Q: The target is the stage 0 sporulation protein A homolog from Heliorestis, possibly just one domain of it: MTSAERKENKQAILLAEDSSVQQLVIVRQLKKLGYTNLTTVSNGQEAMAMVKAYEYALILMDCEMPILDGFEATLLIRDYEFKLGRHTPIIAVSGHSFDNNAQRYLEKGMDDCLIKPIKIEELKILLEKYLS

The starting binder is an antibody Fv: VH: EVQLQESGPSLVKPSQTLSLTCSVTGDSVSDSGWSWIRKFPGNKLEYMGYISYSGRTYYHPSLKSRISITRDTSKNQYYLQLNSVTTEDTATYYCARGGLEYWGQGTSVTVSS VL: DIVLTQSPATLSVTPGDSVSLSCRASQSVGIVLHWYQQKSHESPRLLIKYADELASGIPSRFSGSGSGTDFTLSINSVETEDFGMYFCQQARGKSATFGGGTKLEIK

Here is the predicted structure of the unmutated complex.
Amino acid sequence: MTSAERKENKQAILLAEDSSVQQLVIVRQLKKLGYTNLTTVSNGQEAMAMVKAYEYALILMDCEMPILDGFEATLLIRDYEFKLGRHTPIIAVSGHSFDNNAQRYLEKGMDDCLIKPIKIEELKILLEKYLS
Amino acid sequence: EVQLQESGPSLVKPSQTLSLTCSVTGDSVSDSGWSWIRKFPGNKLEYMGYISYSGRTYYHPSLKSRISITRDTSKNQYYLQLNSVTTEDTATYYCARGGLEYWGQGTSVTVSS
Amino acid sequence: DIVLTQSPATLSVTPGDSVSLSCRASQSVGIVLHWYQQKSHESPRLLIKYADELASGIPSRFSGSGSGTDFTLSINSVETEDFGMYFCQQARGKSATFGGGTKLEIK
Repeated sequence: MTSAERKENKQAILLAEDSSVQQLVIVRQLKKLGYTNLTTVSNGQEAMAMVKAYEYALILMDCEMPILDGFEATLLIRDYEFKLGRHTPIIAVSGHSFDNNAQRYLEKGMDDCLIKPIKIEELKILLEKYLS
Repeated sequence: EVQLQESGPSLVKPSQTLSLTCSVTGDSVSDSGWSWIRKFPGNKLEYMGYISYSGRTYYHPSLKSRISITRDTSKNQYYLQLNSVTTEDTATYYCARGGLEYWGQGTSVTVSS
Repeated sequence: DIVLTQSPATLSVTPGDSVSLSCRASQSVGIVLHWYQQKSHESPRLLIKYADELASGIPSRFSGSGSGTDFTLSINSVETEDFGMYFCQQARGKSATFGGGTKLEIK
């Protein structure tokens, strides 16, 4: 397969996920969808550190992580980005139907939600919605 | 303003269970993650464990067989249990919010016969 | 586990002096390194987050620098209320660890 037959998307995506197995699964799904500029971190403090260092096009943020969870990290990111006039799309990734409530993730400053296990077609639709 | 306050016994006998309570005001226990940290004589700090907003727990590997962190959202409290204590568990115990920006005042616990 | 080594263990100074405290990590922590102050009979107080960002309400005489493995906390013109213990803390991955501390004491 030549590179001309597959459209690569080089927009930078940050994935925050504490499970190394889940990281690998999601990374493979993103690569299948053509996203090749991927960064992974394992907790919310690392996610915040990466946002301070780089401007990502989108963040996939697991809700449950040790040290600093995805909701707490999102609040920190929003406060930081407010100073810059910036709003990076942050997508909650959750195994809980309670976290799927739009009121909850919107109150914490997230833009949308995916429920685990992530279906690749749902991921595709969501990425197309938030990435140009 | 988030405030945390530890409570529990100051003296526990070896082989017993240490039980501590953290009472939280200014935030809901169910809206954030919460930690227990201890400081040994000699000023060494140890991160003991964490309970998430959904009640899932993460423990330091050295304590995993003896530690339990739980919560009661109706009382806005979370708890530490440390089983089978020894004199090496003598420390000041702190509760803290997940990002460690807010700490309780600490409670001193001595494990002695 | 990532080990944080703080030096010096004790630093004796006169109010008005400027000082630097070192924290070295056994492997890179990026900028996920925080500094705490703890005075006698008090709980730890967050001073610096993410290597160089002052926490809310912290005086500008405090500053932090570094990334990766080498980090510094600086105090410009030490005041009498600054004496106490200083700890660095990292939170890369799933582990959180603290350094052994530096005691800042009056000469």

Where do they meet?

A: VH covers the target's loop from Glu64 to Asp69, beside helical Phe71 and Glu72. VL meets loop residue Asn43 and the helix carrying Gln45, Glu46 and Lys52. Every structure and binding outcome here is computed, not measured.

Binder residues are marked VH or VL and numbered sequentially along each chain; unmarked residues are the target's. Each variant is compared with the template, the best design so far.

Q: What happens with VL Lys94 to Ile plus VL Ala96 to Leu?

A: The variant is predicted to bind more weakly. VL Leu96 gains packing on Ile67, and VL Ile94 still rests on Pro66, but the lysine's hydrogen bond to the Asp18 backbone is gone. That loss may outweigh the added packing, though neither change appears alone.

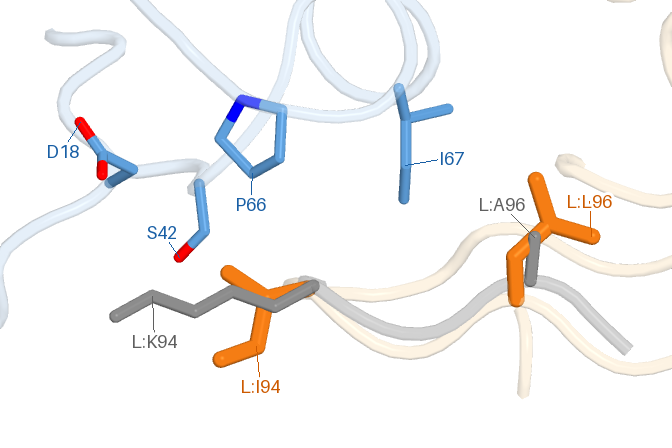
VL Lys94 to Ile and VL Ala96 to Leu near Asp18, Pro66 and Ile67, with old side chains gray, new ones orange and target residues blue. The close-ups each come from a single predicted structure, whose polar contacts are dashed; the discussion ignores those that don't recur across predictions.

Q: And VL Gly93 to Asn?

A: It is predicted to impair binding severely. The glycine's backbone hydrogen-bonds to Asn43 and Glu46 from CDR-L3, while the asparagine variant has no reliable docking.

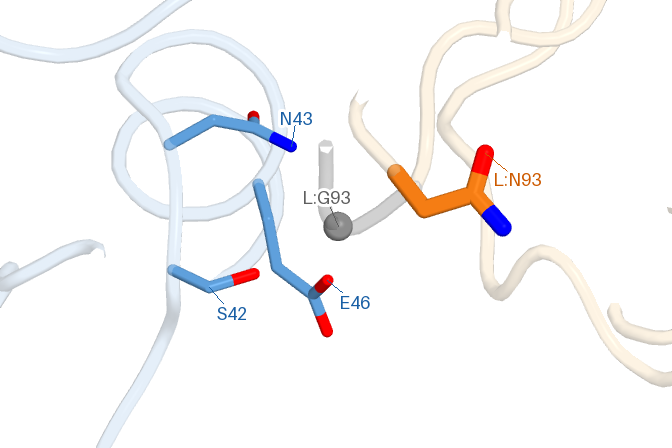
VL Gly93 to Asn beside Asn43 and Glu46.

Q: What about VL Gly93 to Ser?

A: This too is a far poorer predicted binder, with an uncertain placement. Since even a small side chain fares badly, the loop probably needs glycine's close approach or its backbone freedom.

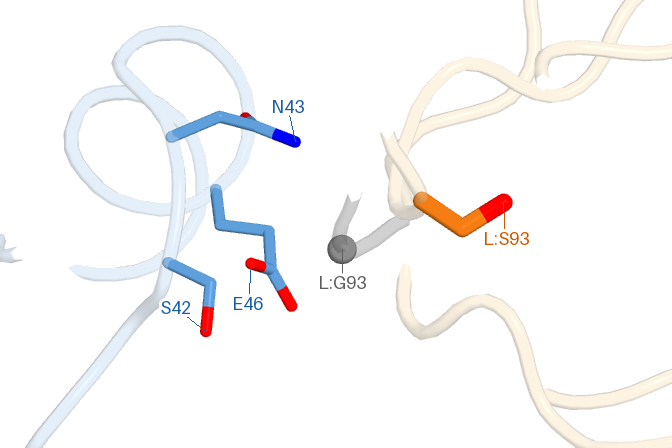
VL Gly93 to Ser, laid onto the template's pose, beside Asn43 and Glu46.

Q: How does VL Tyr50 to Asn fare?

A: It is expected to be a much weaker binder. The tyrosine in CDR-L2 lies across Gln45, Met48, Ala49 and Lys52. Asparagine is probably too small and polar to cover that helix face, and no dependable complex emerges.

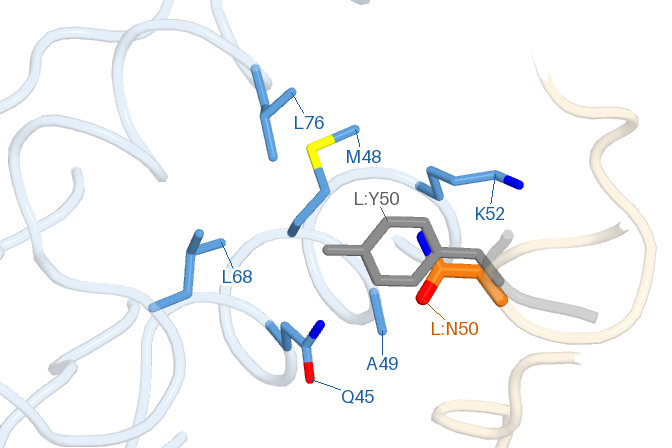
VL Tyr50 to Asn facing Gln45, Met48, Ala49 and Lys52.

Q: What does VH Gly33 to Tyr do?

A: It is predicted to diminish binding sharply. The glycine in CDR-H1 only grazes Asp69 and Glu72. The variant cannot be placed with confidence, perhaps because a ring has no room there.

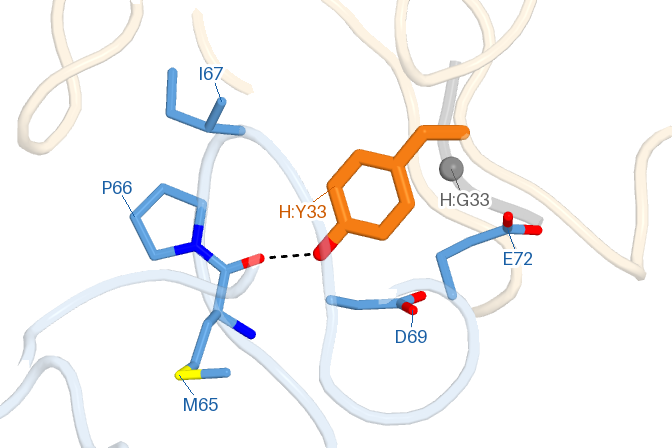
VH Gly33 to Tyr near Asp69 and Glu72.

Q: And VH Ser54 to Asp with VL Tyr50 to Trp?

A: The pair is predicted to bind far more weakly, and its docking is unresolved. Aspartate would put a negative charge where serine hydrogen-bonds to Glu64, and tryptophan may be too bulky against the Gln45 helix. Either could be responsible.

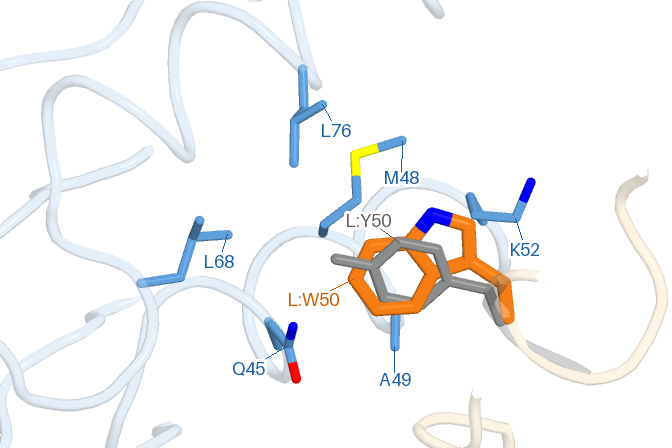
VL Tyr50 to Trp facing Gln45, Met48, Ala49 and Lys52.

Q: What about VH Tyr50 to Ala?

A: The change is predicted to impair binding greatly. This CDR-H2 ring sits against Pro66 and Ile67, and a methyl group presumably cannot fill its place. No trustworthy arrangement results.

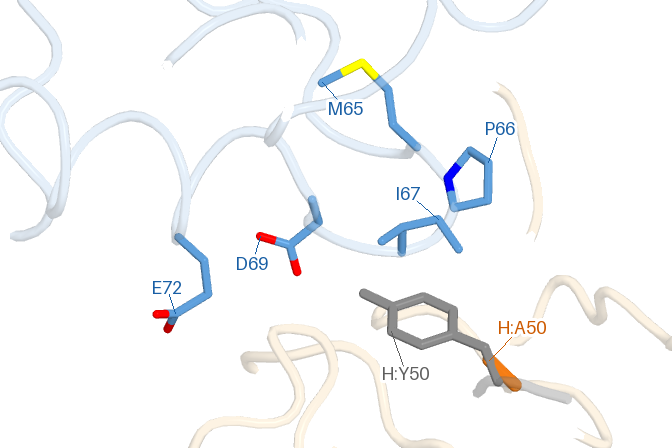
VH Tyr50 to Ala beside Pro66 and Ile67.

Q: How about VL Ile31 to Leu with VL Ser95 to Thr?

A: This variant is predicted to bind much more tightly and becomes the template. VL Ile31 packs against Ala49 and Lys52, whereas leucine only skims Ala49 and Ala53. VL Thr95, like the serine, hardly reaches Ile67. These contacts do not explain the gain, and neither change can be credited alone.

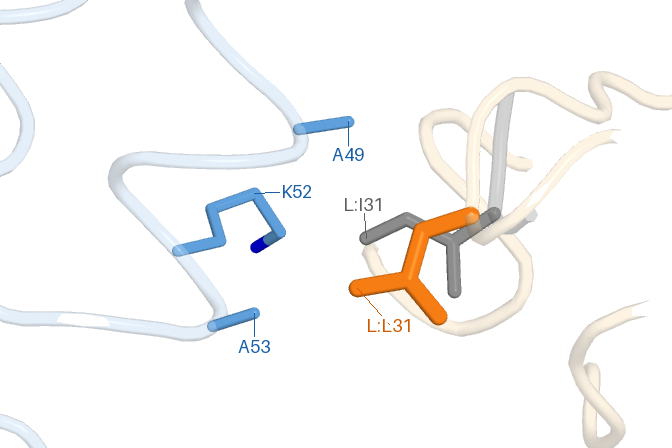
VL Ile31 to Leu near Ala49, Lys52 and Ala53.

Q: What follows from VH Tyr50 to Leu?

A: It is a much poorer predicted binder, without a settled position on the target. Hydrophobicity alone seems insufficient beside Pro66 and Ile67, as leucine lacks both the flat ring and the hydroxyl.

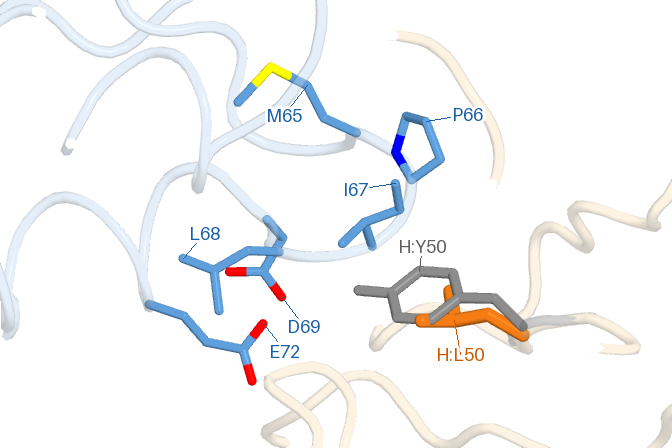
VH Tyr50 to Leu beside Pro66, Ile67 and Asp69.

Q: And VH Gly99 to Pro, with VL Leu31 back to Ile?

A: Predicted binding is about the same, so the template stays. Proline in CDR-H3 packs against Leu68, which glycine only brushes, and VL Ile31 regains Ala49 and Lys52, while VL His34 loses its packing on Gln45. The changes may offset each other, or both may matter little.

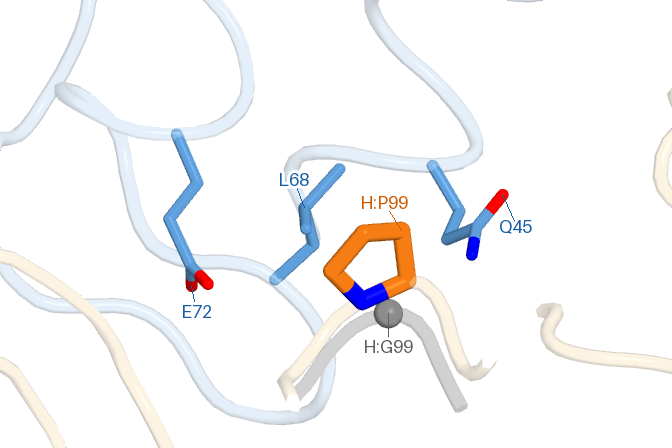
VH Gly99 to Pro near Gln45, Leu68 and Glu72.

Q: What does VH Ser32 to Arg do?

A: It is predicted to boost binding and is carried forward. Serine scarcely reaches Asp69 and Glu72, but arginine forms a salt bridge with Glu72 and lies along Leu75. A long, positive side chain seems to suit an acid with a hydrophobic neighbour. The backbones of VH Asp31 and VH Gly33 also gain hydrogen bonds to Lys108 and Glu72 respectively, although VH Arg56 loses a salt bridge with Asp18.

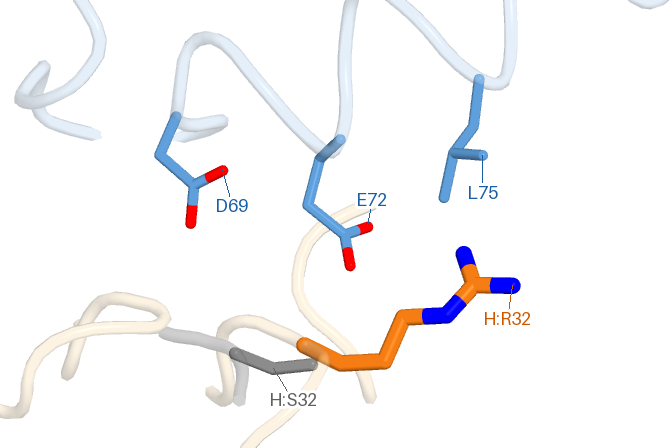
VH Ser32 to Arg near Asp69, Glu72 and Leu75.

Q: And VH Tyr50 to Ser?

A: The variant is expected to be a far weaker binder. In this template the tyrosine packs along Pro66 to Asp69 and hydrogen-bonds to Asp69's backbone and side chain. Serine makes no lasting contact, and those new CDR-H1 backbone bonds disappear too. A hydroxyl apparently needs the ring's reach.

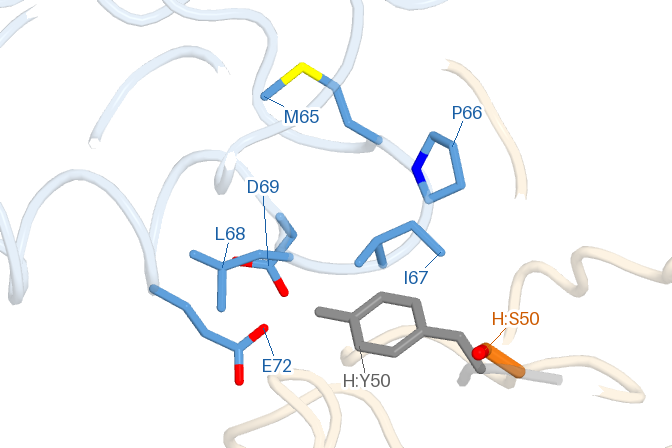
VH Tyr50 to Ser beside the loop from Met65 to Asp69.

Q: How does VL Ala91 to Lys fare?

A: It is predicted to diminish binding greatly. Alanine nestles against Gln45 and Ile67 while its backbone bonds to Asn43. A long, charged chain probably cannot fit there, and the variant's docking is uncertain.

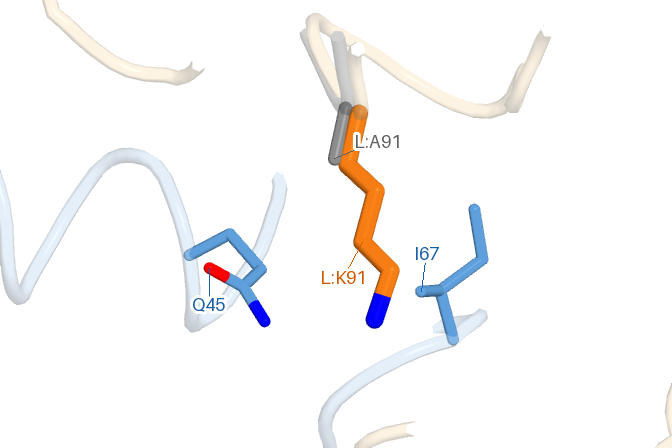
VL Ala91 to Lys near Gln45 and Ile67.

Q: What about VH Glu101 to Phe?

A: Predicted binding is essentially unchanged, and the template stays. Glutamate has no stable target contact, and phenylalanine merely grazes Gln45 and Leu76, suggesting a peripheral position. Contacts elsewhere shift with no net benefit.

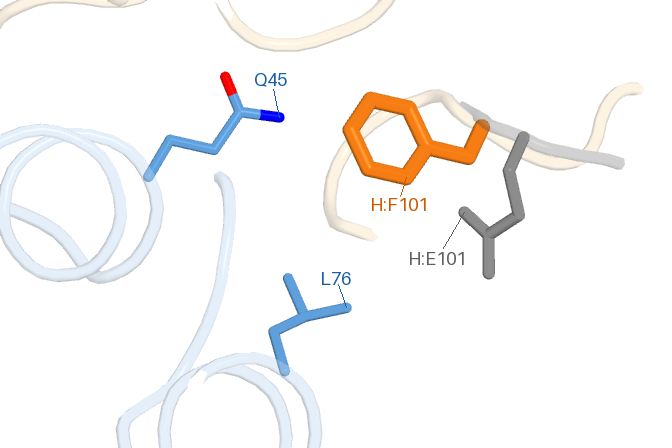
VH Glu101 to Phe near Gln45 and Leu76.

Q: And VH Tyr53 to Thr?

A: This is expected to be a stronger binder, and it becomes the template. The ring's packing on Cys63, Glu64, Asp69 and Arg104 is lost, but threonine keeps the Phe71 contact and the backbone bond to Asp69, and adds a side-chain hydrogen bond to Asp69. A well-placed hydroxyl may be worth more here than bulk.

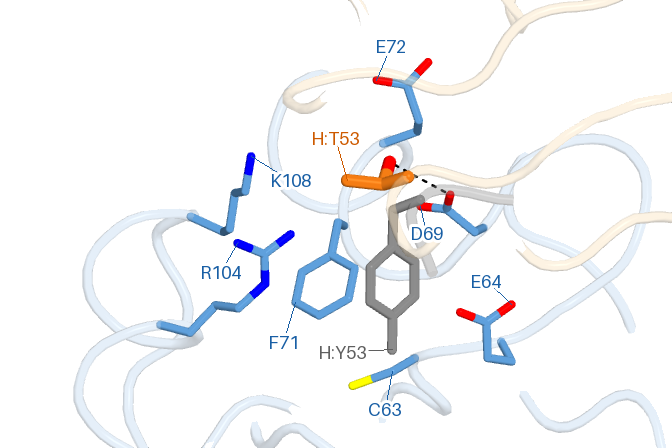
VH Tyr53 to Thr near Glu64, Asp69, Phe71 and Arg104.

Q: What happens with VH Tyr50 to Ser plus VL Val32 to Gln?

A: Together they are predicted to bind much more weakly, with no credible docking. The tyrosine's hold on Ile67 to Asp69 is removed, as is the valine that packs against Gln45 and Glu46. The serine change is already very costly alone, so glutamine's part is unknown.

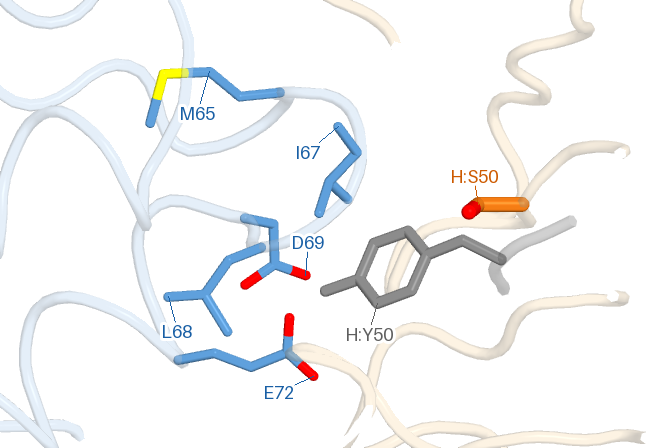
VH Tyr50 to Ser near Ile67, Leu68 and Asp69.

Q: Which design is best overall?

A: The one combining VL Ile31 to Leu, VL Ser95 to Thr, VH Ser32 to Arg and VH Tyr53 to Thr. It is predicted to bind far more tightly than the start, with a confidently modelled interface.

Its sequence is: VH: EVQLQESGPSLVKPSQTLSLTCSVTGDSVSDRGWSWIRKFPGNKLEYMGYISTSGRTYYHPSLKSRISITRDTSKNQYYLQLNSVTTEDTATYYCARGGLEYWGQGTSVTVSS VL: DIVLTQSPATLSVTPGDSVSLSCRASQSVGLVLHWYQQKSHESPRLLIKYADELASGIPSRFSGSGSGTDFTLSINSVETEDFGMYFCQQARGKTATFGGGTKLEIK

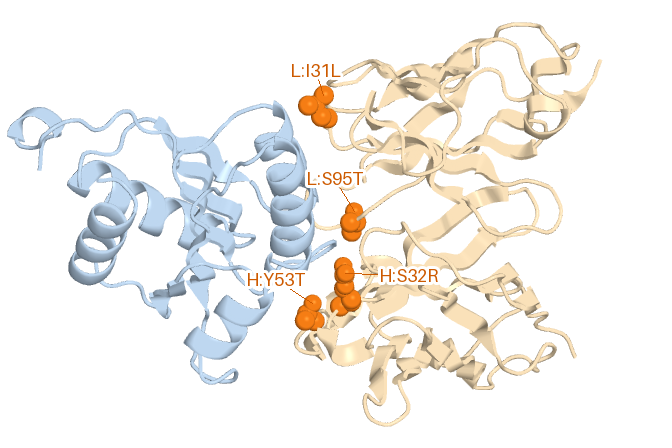
The final complex, with the target pale blue, the binder pale orange and side chains that differ from the start as orange spheres.

Q: What does this target want from a binder?

A: The predictions favor two tyrosines: VH Tyr50 on the Ile67 to Asp69 loop and VL Tyr50 across the Gln45 helix. For the target's acids they favor complementary partners: long, positive VH Arg32 at Glu72, compact VH Thr53 at Asp69, and the hydroxyls of VH Ser52 and VH Ser54 at Glu64. VL Leu31 and VL Thr95 are favored as a pair, for unclear reasons.

They also favor keeping VH Gly33, VL Ala91 and VL Gly93 small, where the backbone itself bonds to the target. Avoid enlarging these or shrinking either tyrosine, and do not expect added hydrophobic contact alone to improve predicted binding.